A lysine sits just ahead of two consecutive cysteines in a loop of ribonuclease P protein component 4 from Candidatus Micrarchaeota. That loop, a second cysteine-bearing loop and the neighbouring helix and strands form the site for a 126-residue nanobody. Every structure and binding effect here comes from computational prediction, with nothing measured.

Target sequence: MDSRRKNIIKSSVSSSIEKLLNQSRTAYSDGNLTRSIRYVRMAFELLKKHKVKLPAELKNSFCRKCCLIWIPDKTLKIKFDTKNNCLRVVCNCGYSKRL

Starting nanobody: QVQLQESGGGLVQAGGSLRLSCAASGNISIFVRMGWYRQAPGKERELVASILINGRIDYADSVKGRFTISRDNAKNTVYLQMNSLKPEDTAVYYCAAKDAGRPVRIDGDEDDYDYWGQGTQVTVSS

Here is the predicted structure of the unmutated complex.
Amino acid sequence: MDSRRKNIIKSSVSSSIEKLLNQSRTAYSDGNLTRSIRYVRMAFELLKKHKVKLPAELKNSFCRKCCLIWIPDKTLKIKFDTKNNCLRVVCNCGYSKRL
Amino acid sequence: QVQLQESGGGLVQAGGSLRLSCAASGNISIFVRMGWYRQAPGKERELVASILINGRIDYADSVKGRFTISRDNAKNTVYLQMNSLKPEDTAVYYCAAKDAGRPVRIDGDEDDYDYWGQGTQVTVSS
């Protein structure tokens, strides 16, 4: 497959993922958490299918375990891990990752 | 404000089956995680199965292949189908739910739930 065509497809898919995550945030703010989670699931399926590498800000915008959209102080907390001297994101589902 | 009520427990012979149900009532909540726990006399309460709102499931090793968890989001209900029951499965079974809008109390604690049911007795005779 032509490498130029592969790059165009990944760029288009990456744009679609960003749109889905924005739609998820909108659904969350409208009080429709079920739809918000569905948008994150769709974005995550595209990510897996096309093996797109997301920039850090998009990777840190949703929970990979439960598909909850991450909105600071609403669906996650950021905590300092004194044992490992690092920052952690803690999802309301209990999933935690290092920043 | 949210109440969880288990049903479907009882007495059954070894090798038998039971289906537990847990219905949520009260304030409308969306549960990011629901689970079944059990506590046998003199033992610590332990996870049996949990299910996330996106469908991801986790089972205790002792029940894999015999128990099936499922949920009906429209009815705010979680189920536990228990097949091939053994006397070791005898316990009080508790339903638990984690509110999507509430933080966990301890980082990474996947046993941290906001609501618990009163429990239903399951007794498996030999």

Numbering is sequential along each chain, not by an antibody scheme. At the start, the nanobody's CDR1 meets target L33 and C93, CDR2 covers target I37, R41 and K65 to C67, and CDR3 reaches target K65, K77, K79, V90 and N92. Substitutions are always in the nanobody, and each trial is compared with the working design, the best so far.

Trial 1 is L52Y+G101N. L52 in CDR2 rests against target K65 and C66, while G101 in CDR3 grazes target K74 and N92. The variant ranks higher and becomes the working design. Y52 keeps the leucine's contacts and adds target C93, and N101 hydrogen-bonds to target Y28. A ring spanning both loops and a new polar contact could each help.

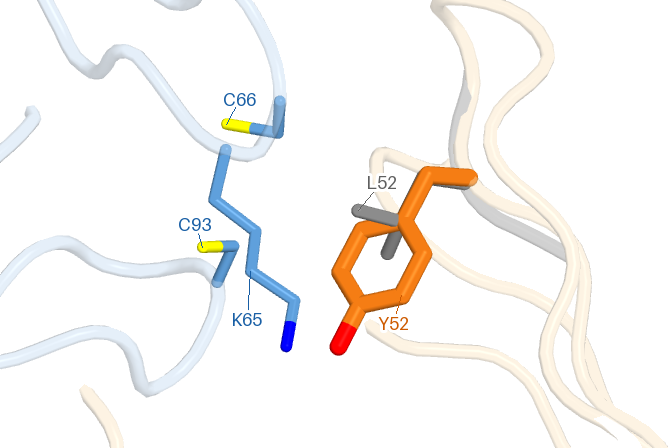
L52Y beside target K65, C66 and C93, with the old side chain gray, the new one orange and target residues blue. Here and below, any dashes link polar atoms that lie close in one sampled model; some don't hold up in repeat predictions, and the text doesn't count them.

Trial 2, I30K, replaces a CDR1 isoleucine lying against target L33. Predicted affinity rises, and K30 is carried forward. The lysine hardly meets L33, but binder I53 now does, and the backbone of binder V104 hydrogen-bonds to target K77. The benefit may come from a shift in how the nanobody sits.

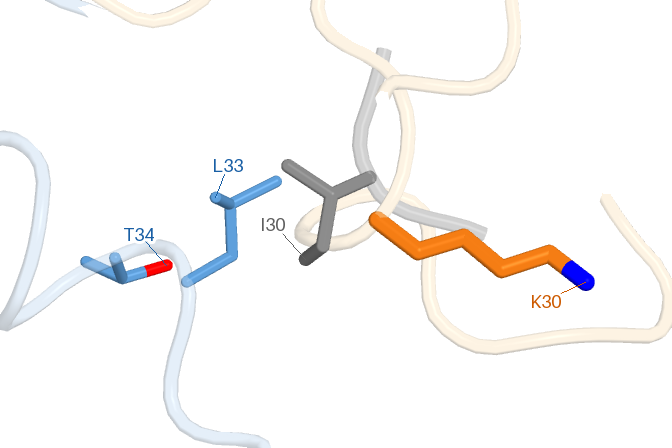
I30K with target L33 and T34.

Trial 3 makes Y52H, at the tyrosine covering target K65, C66 and C93. It is predicted to bind much worse. H52 holds no consistent contact, and binder N54 loses its packing against target R41. The smaller, more polar ring probably cannot span the two loops.

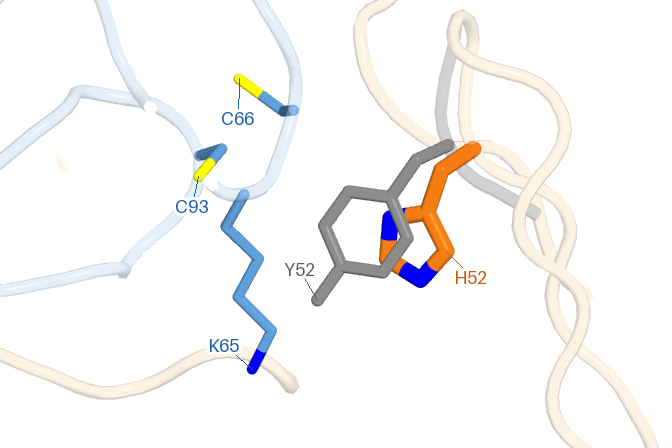
Y52H with target K65, C66 and C93.

Trial 4 is N54S in CDR2, where the asparagine lies against target R41, C66 and C67 and hydrogen-bonds to the K65 backbone. The variant comes out behind in the prediction. Serine keeps that bond and the cysteine contacts, but trades packing against R41 for a hydrogen bond from its own backbone. The bond between binder V104 and target K77 also goes. Serine may be too short to fill this space.

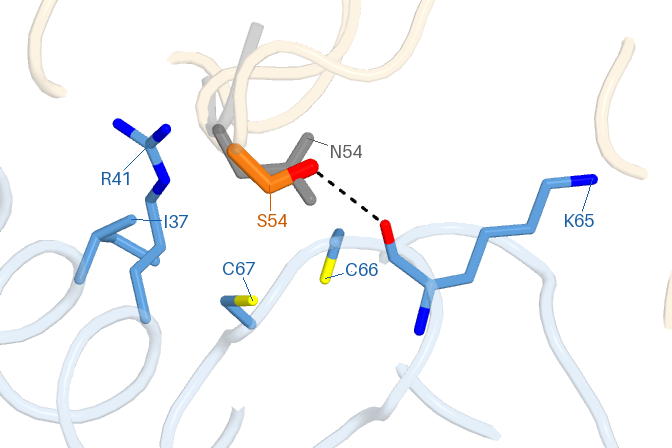
N54S among target I37, R41, K65, C66 and C67.

Trial 5 combines I53W+A100T. I53 in CDR2 contacts target L33 and I37, and the backbone of A100 in CDR3 hydrogen-bonds to target N92. Predicted affinity falls steeply. The nanobody cannot be placed reliably, so new contacts are unknown. Both side chains grow, making crowding a plausible cause.

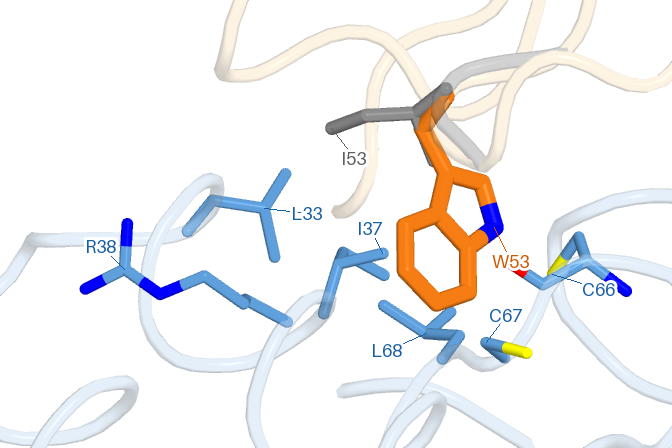
I53W, laid onto the earlier design's pose, with target L33, I37, R38 and C66 to L68.

Trial 6, Y52N, changes the tyrosine over target K65, C66 and C93. This ranks far lower. Asparagine only brushes K65 and C66 and misses C93, suggesting that a small polar group cannot replace the ring's broad surface.

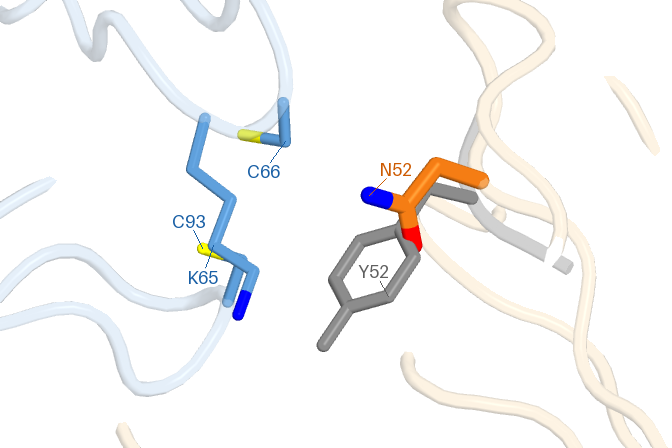
Y52N with target K65, C66 and C93.

Trial 7 is N101T+P103S, both in CDR3. N101 hydrogen-bonds to target Y28, and P103 lightly touches target K77 and N92. The pair is predicted to bind worse. S103 settles against K77, but T101 makes only glancing contacts and no bond to Y28. That missing bond, or a looser loop without proline, could account for the drop.

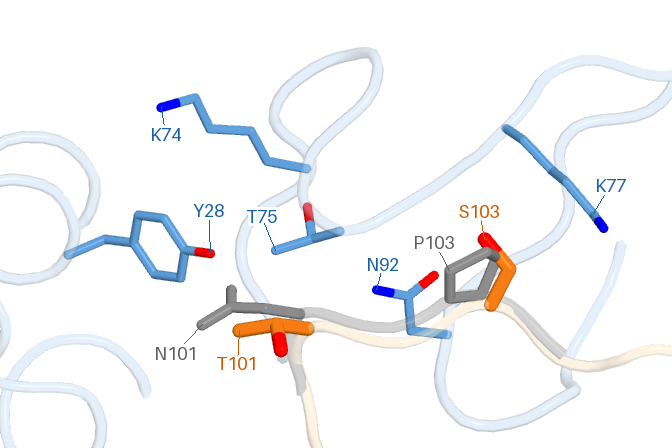
N101T+P103S near target Y28, K74, T75, K77 and N92.

Trial 8, A100M+R102S, alters two CDR3 residues whose backbones hydrogen-bond to target N92. It comes out far behind in the prediction. No dependable binding arrangement emerges. Methionine may not fit where the backbone approaches so closely, though losing the arginine could also matter.

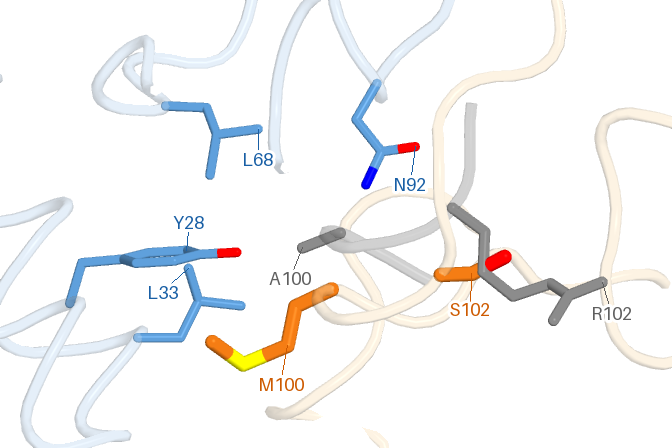
A100M+R102S near target Y28, L33, L68 and N92.

Trial 9 makes S29G in CDR1, where serine skims target L33 and T34. Predicted affinity is about unchanged, and the working design keeps S29. Glycine skims the same residues, while binder V32 exchanges target C66 for L68. This peripheral side chain seems to contribute little.

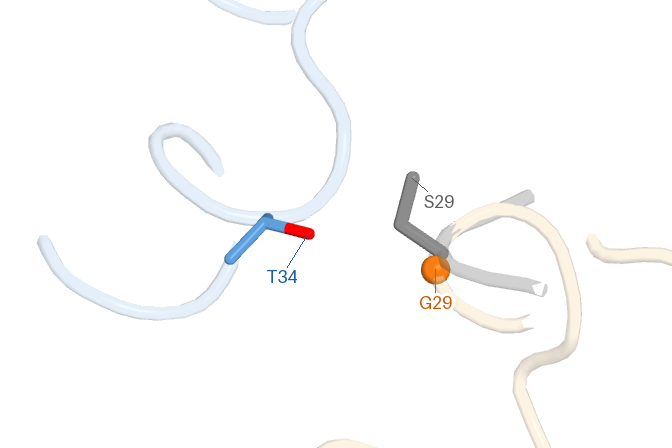
S29G next to target T34.

Trial 10 is R56N+G108S. R56 in CDR2 lies along target K65 and hydrogen-bonds to its backbone, and G108 in CDR3 makes a backbone-to-backbone bond with target G94. The variant is predicted to bind better, and both substitutions enter the working design. N56 keeps the K65 backbone bond, whereas S108 loses the G94 bond and just grazes target K79. Binder D58 takes over the salt bridge to K65 from binder E110. Binder N101 gains packing against target Y28, and binder V104 meets target V90 but gives up its bond to K77. Removing a positive charge beside K65 may help, although neither substitution is tested alone.

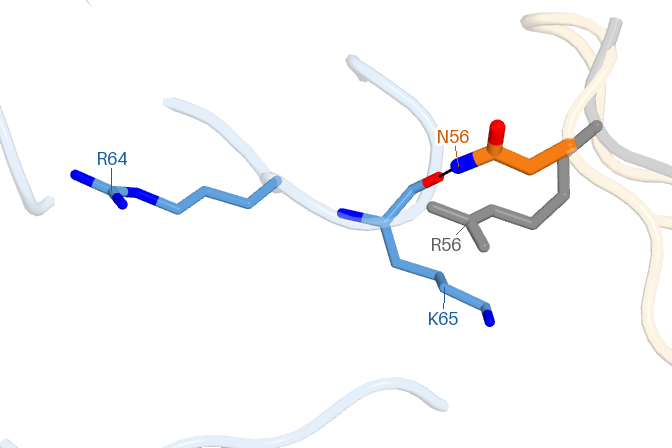
R56N beside target R64 and K65.

Trial 11 pairs K98R+A100S in CDR3. K98 contacts target N92, and A100 now rests on target L33 as well as bonding to N92. The result ranks much lower. R98 forms hydrogen bonds to N92 and S100 keeps its backbone bond, yet S100 leaves L33 and binder N101 loses its hold on target Y28. The extra bonding to N92 appears to come at the expense of the loop's fit elsewhere.

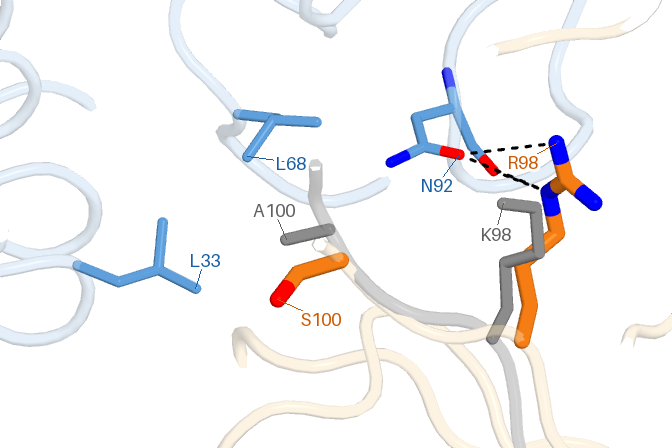
K98R+A100S with target L33, L68 and N92.

Trial 12, Y52G, removes the side chain that meets target K65, C66 and C93. Predicted affinity falls sharply. The complex has no trustworthy arrangement, consistent with the ring being a central support.

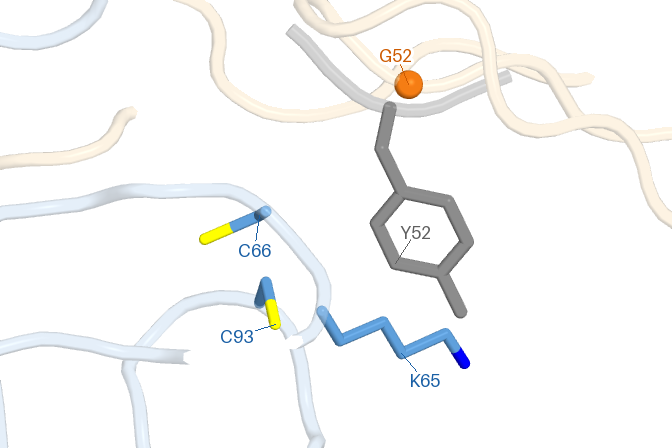
Y52G with target K65, C66 and C93.

Trial 13 is R33F+I106G. R33 in CDR1 hydrogen-bonds to the backbone of target C93, and I106 in CDR3 lies against target K77 and K79. The pair is predicted to bind far worse. F33 finds no lasting contact, and G106 scarcely reaches the lysines. Phenylalanine has no side-chain donor and glycine nothing to set against the lysines' carbon chains, so either loss could be responsible.

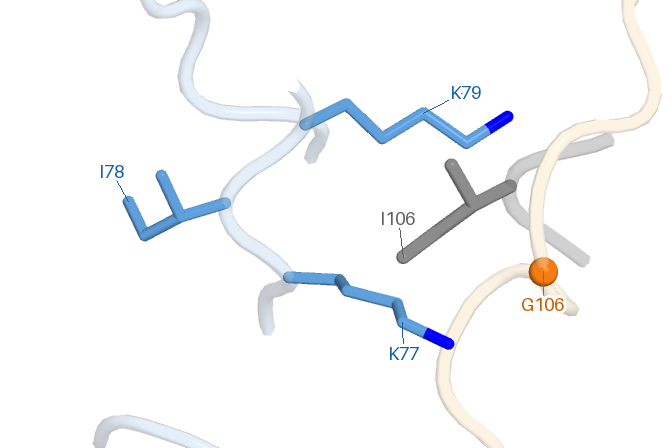
I106G beside target K77, I78 and K79.

Trial 14 makes N54D+A100V. N54 contacts target R41, C66 and C67 and bonds to the K65 backbone, while A100 meets target L33 and N92. Predicted affinity falls. D54 stays against the cysteines and bonds to R41 through its own backbone, but forms no salt bridge and loses the K65 bond, probably because it lacks the amide donor. V100 adds target L68, while binder N101 loses its packing against Y28. The two effects cannot be separated.

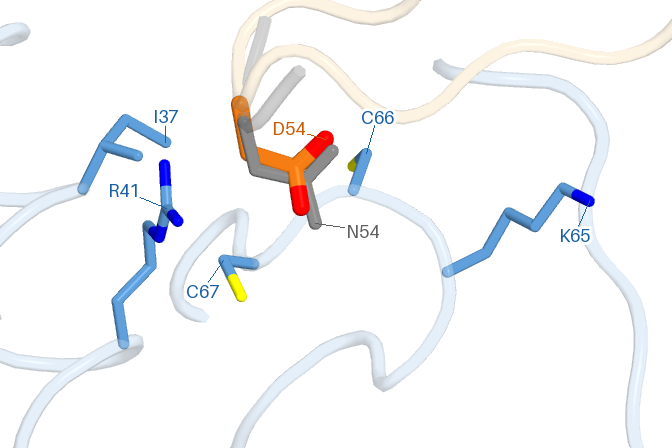
N54D among target I37, R41, K65, C66 and C67.

Trial 15 is N56Q+K98N. N56 bonds to the backbone of target K65, and K98 lies against target N92. The variant comes out a long way behind in the prediction. Q56 keeps its bond and adds one to the K65 side chain, N98 bonds to the N92 backbone, and binder I106 slips off target K77. These modest changes do not explain so large a drop.

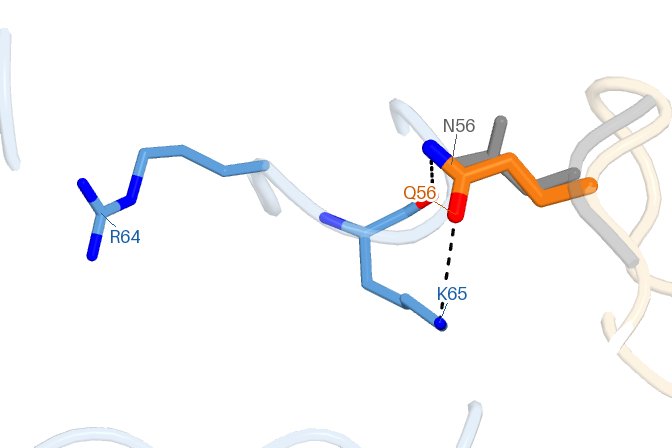
N56Q beside target R64 and K65.

Trial 16 combines K30N+Y52V. K30 is in faint contact with target L33, and Y52 covers target K65, C66 and C93. This ranks far lower. The prediction settles on no credible placement. Losing the tyrosine is the likelier cause, given the single substitutions there, but K30N may contribute.

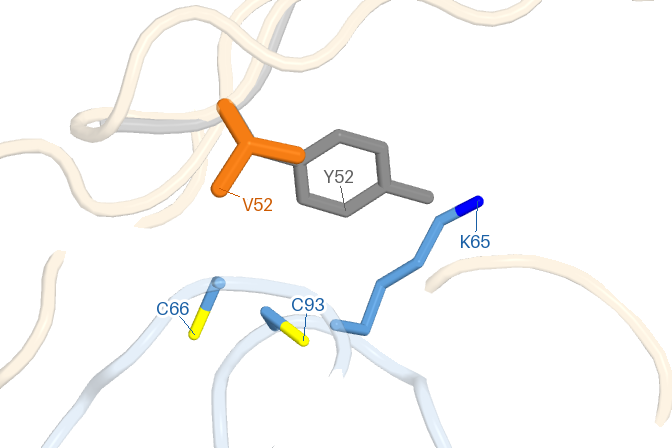
Y52V, laid onto the earlier design's pose, with target K65, C66 and C93.

The best design overall is that of trial 10, carrying I30K+L52Y+R56N+G101N+G108S. It is predicted to bind far better than the starting nanobody, with a confidently modelled interface.

Final nanobody: QVQLQESGGGLVQAGGSLRLSCAASGNISKFVRMGWYRQAPGKERELVASIYINGNIDYADSVKGRFTISRDNAKNTVYLQMNSLKPEDTAVYYCAAKDANRPVRIDSDEDDYDYWGQGTQVTVSS

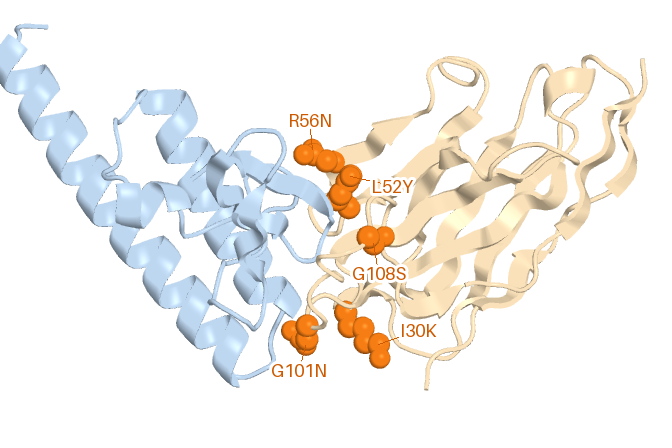
The whole final complex, with the target pale blue, the nanobody pale orange and side chains that differ from the start as orange spheres.

The predictions favor a large aromatic side chain at binder position 52, with tyrosine spanning target K65, C66 and C93. Histidine, asparagine and glycine each do much worse there. Around it they favor N54 against target R41 and the cysteines, and neutral N56 and acidic D58 to engage the backbone and charge of target K65. At the periphery, lysine is preferred to isoleucine at binder position 30, and position 29 tolerates glycine.

Evidence for the rest comes from paired substitutions or contacts alone. It points to a donor, R33, for the target C93 backbone, K98 against target N92, a small nonpolar A100 between target L33 and N92, and an amide, N101, for target Y28. Aliphatic binder residues V32, I53, V104 and I106 cover the target's cysteine loops, helix and strands. The things to avoid are shrinking positions 52 and 54, probably adding bulk at 53 or 100, and giving up packing for extra hydrogen bonds.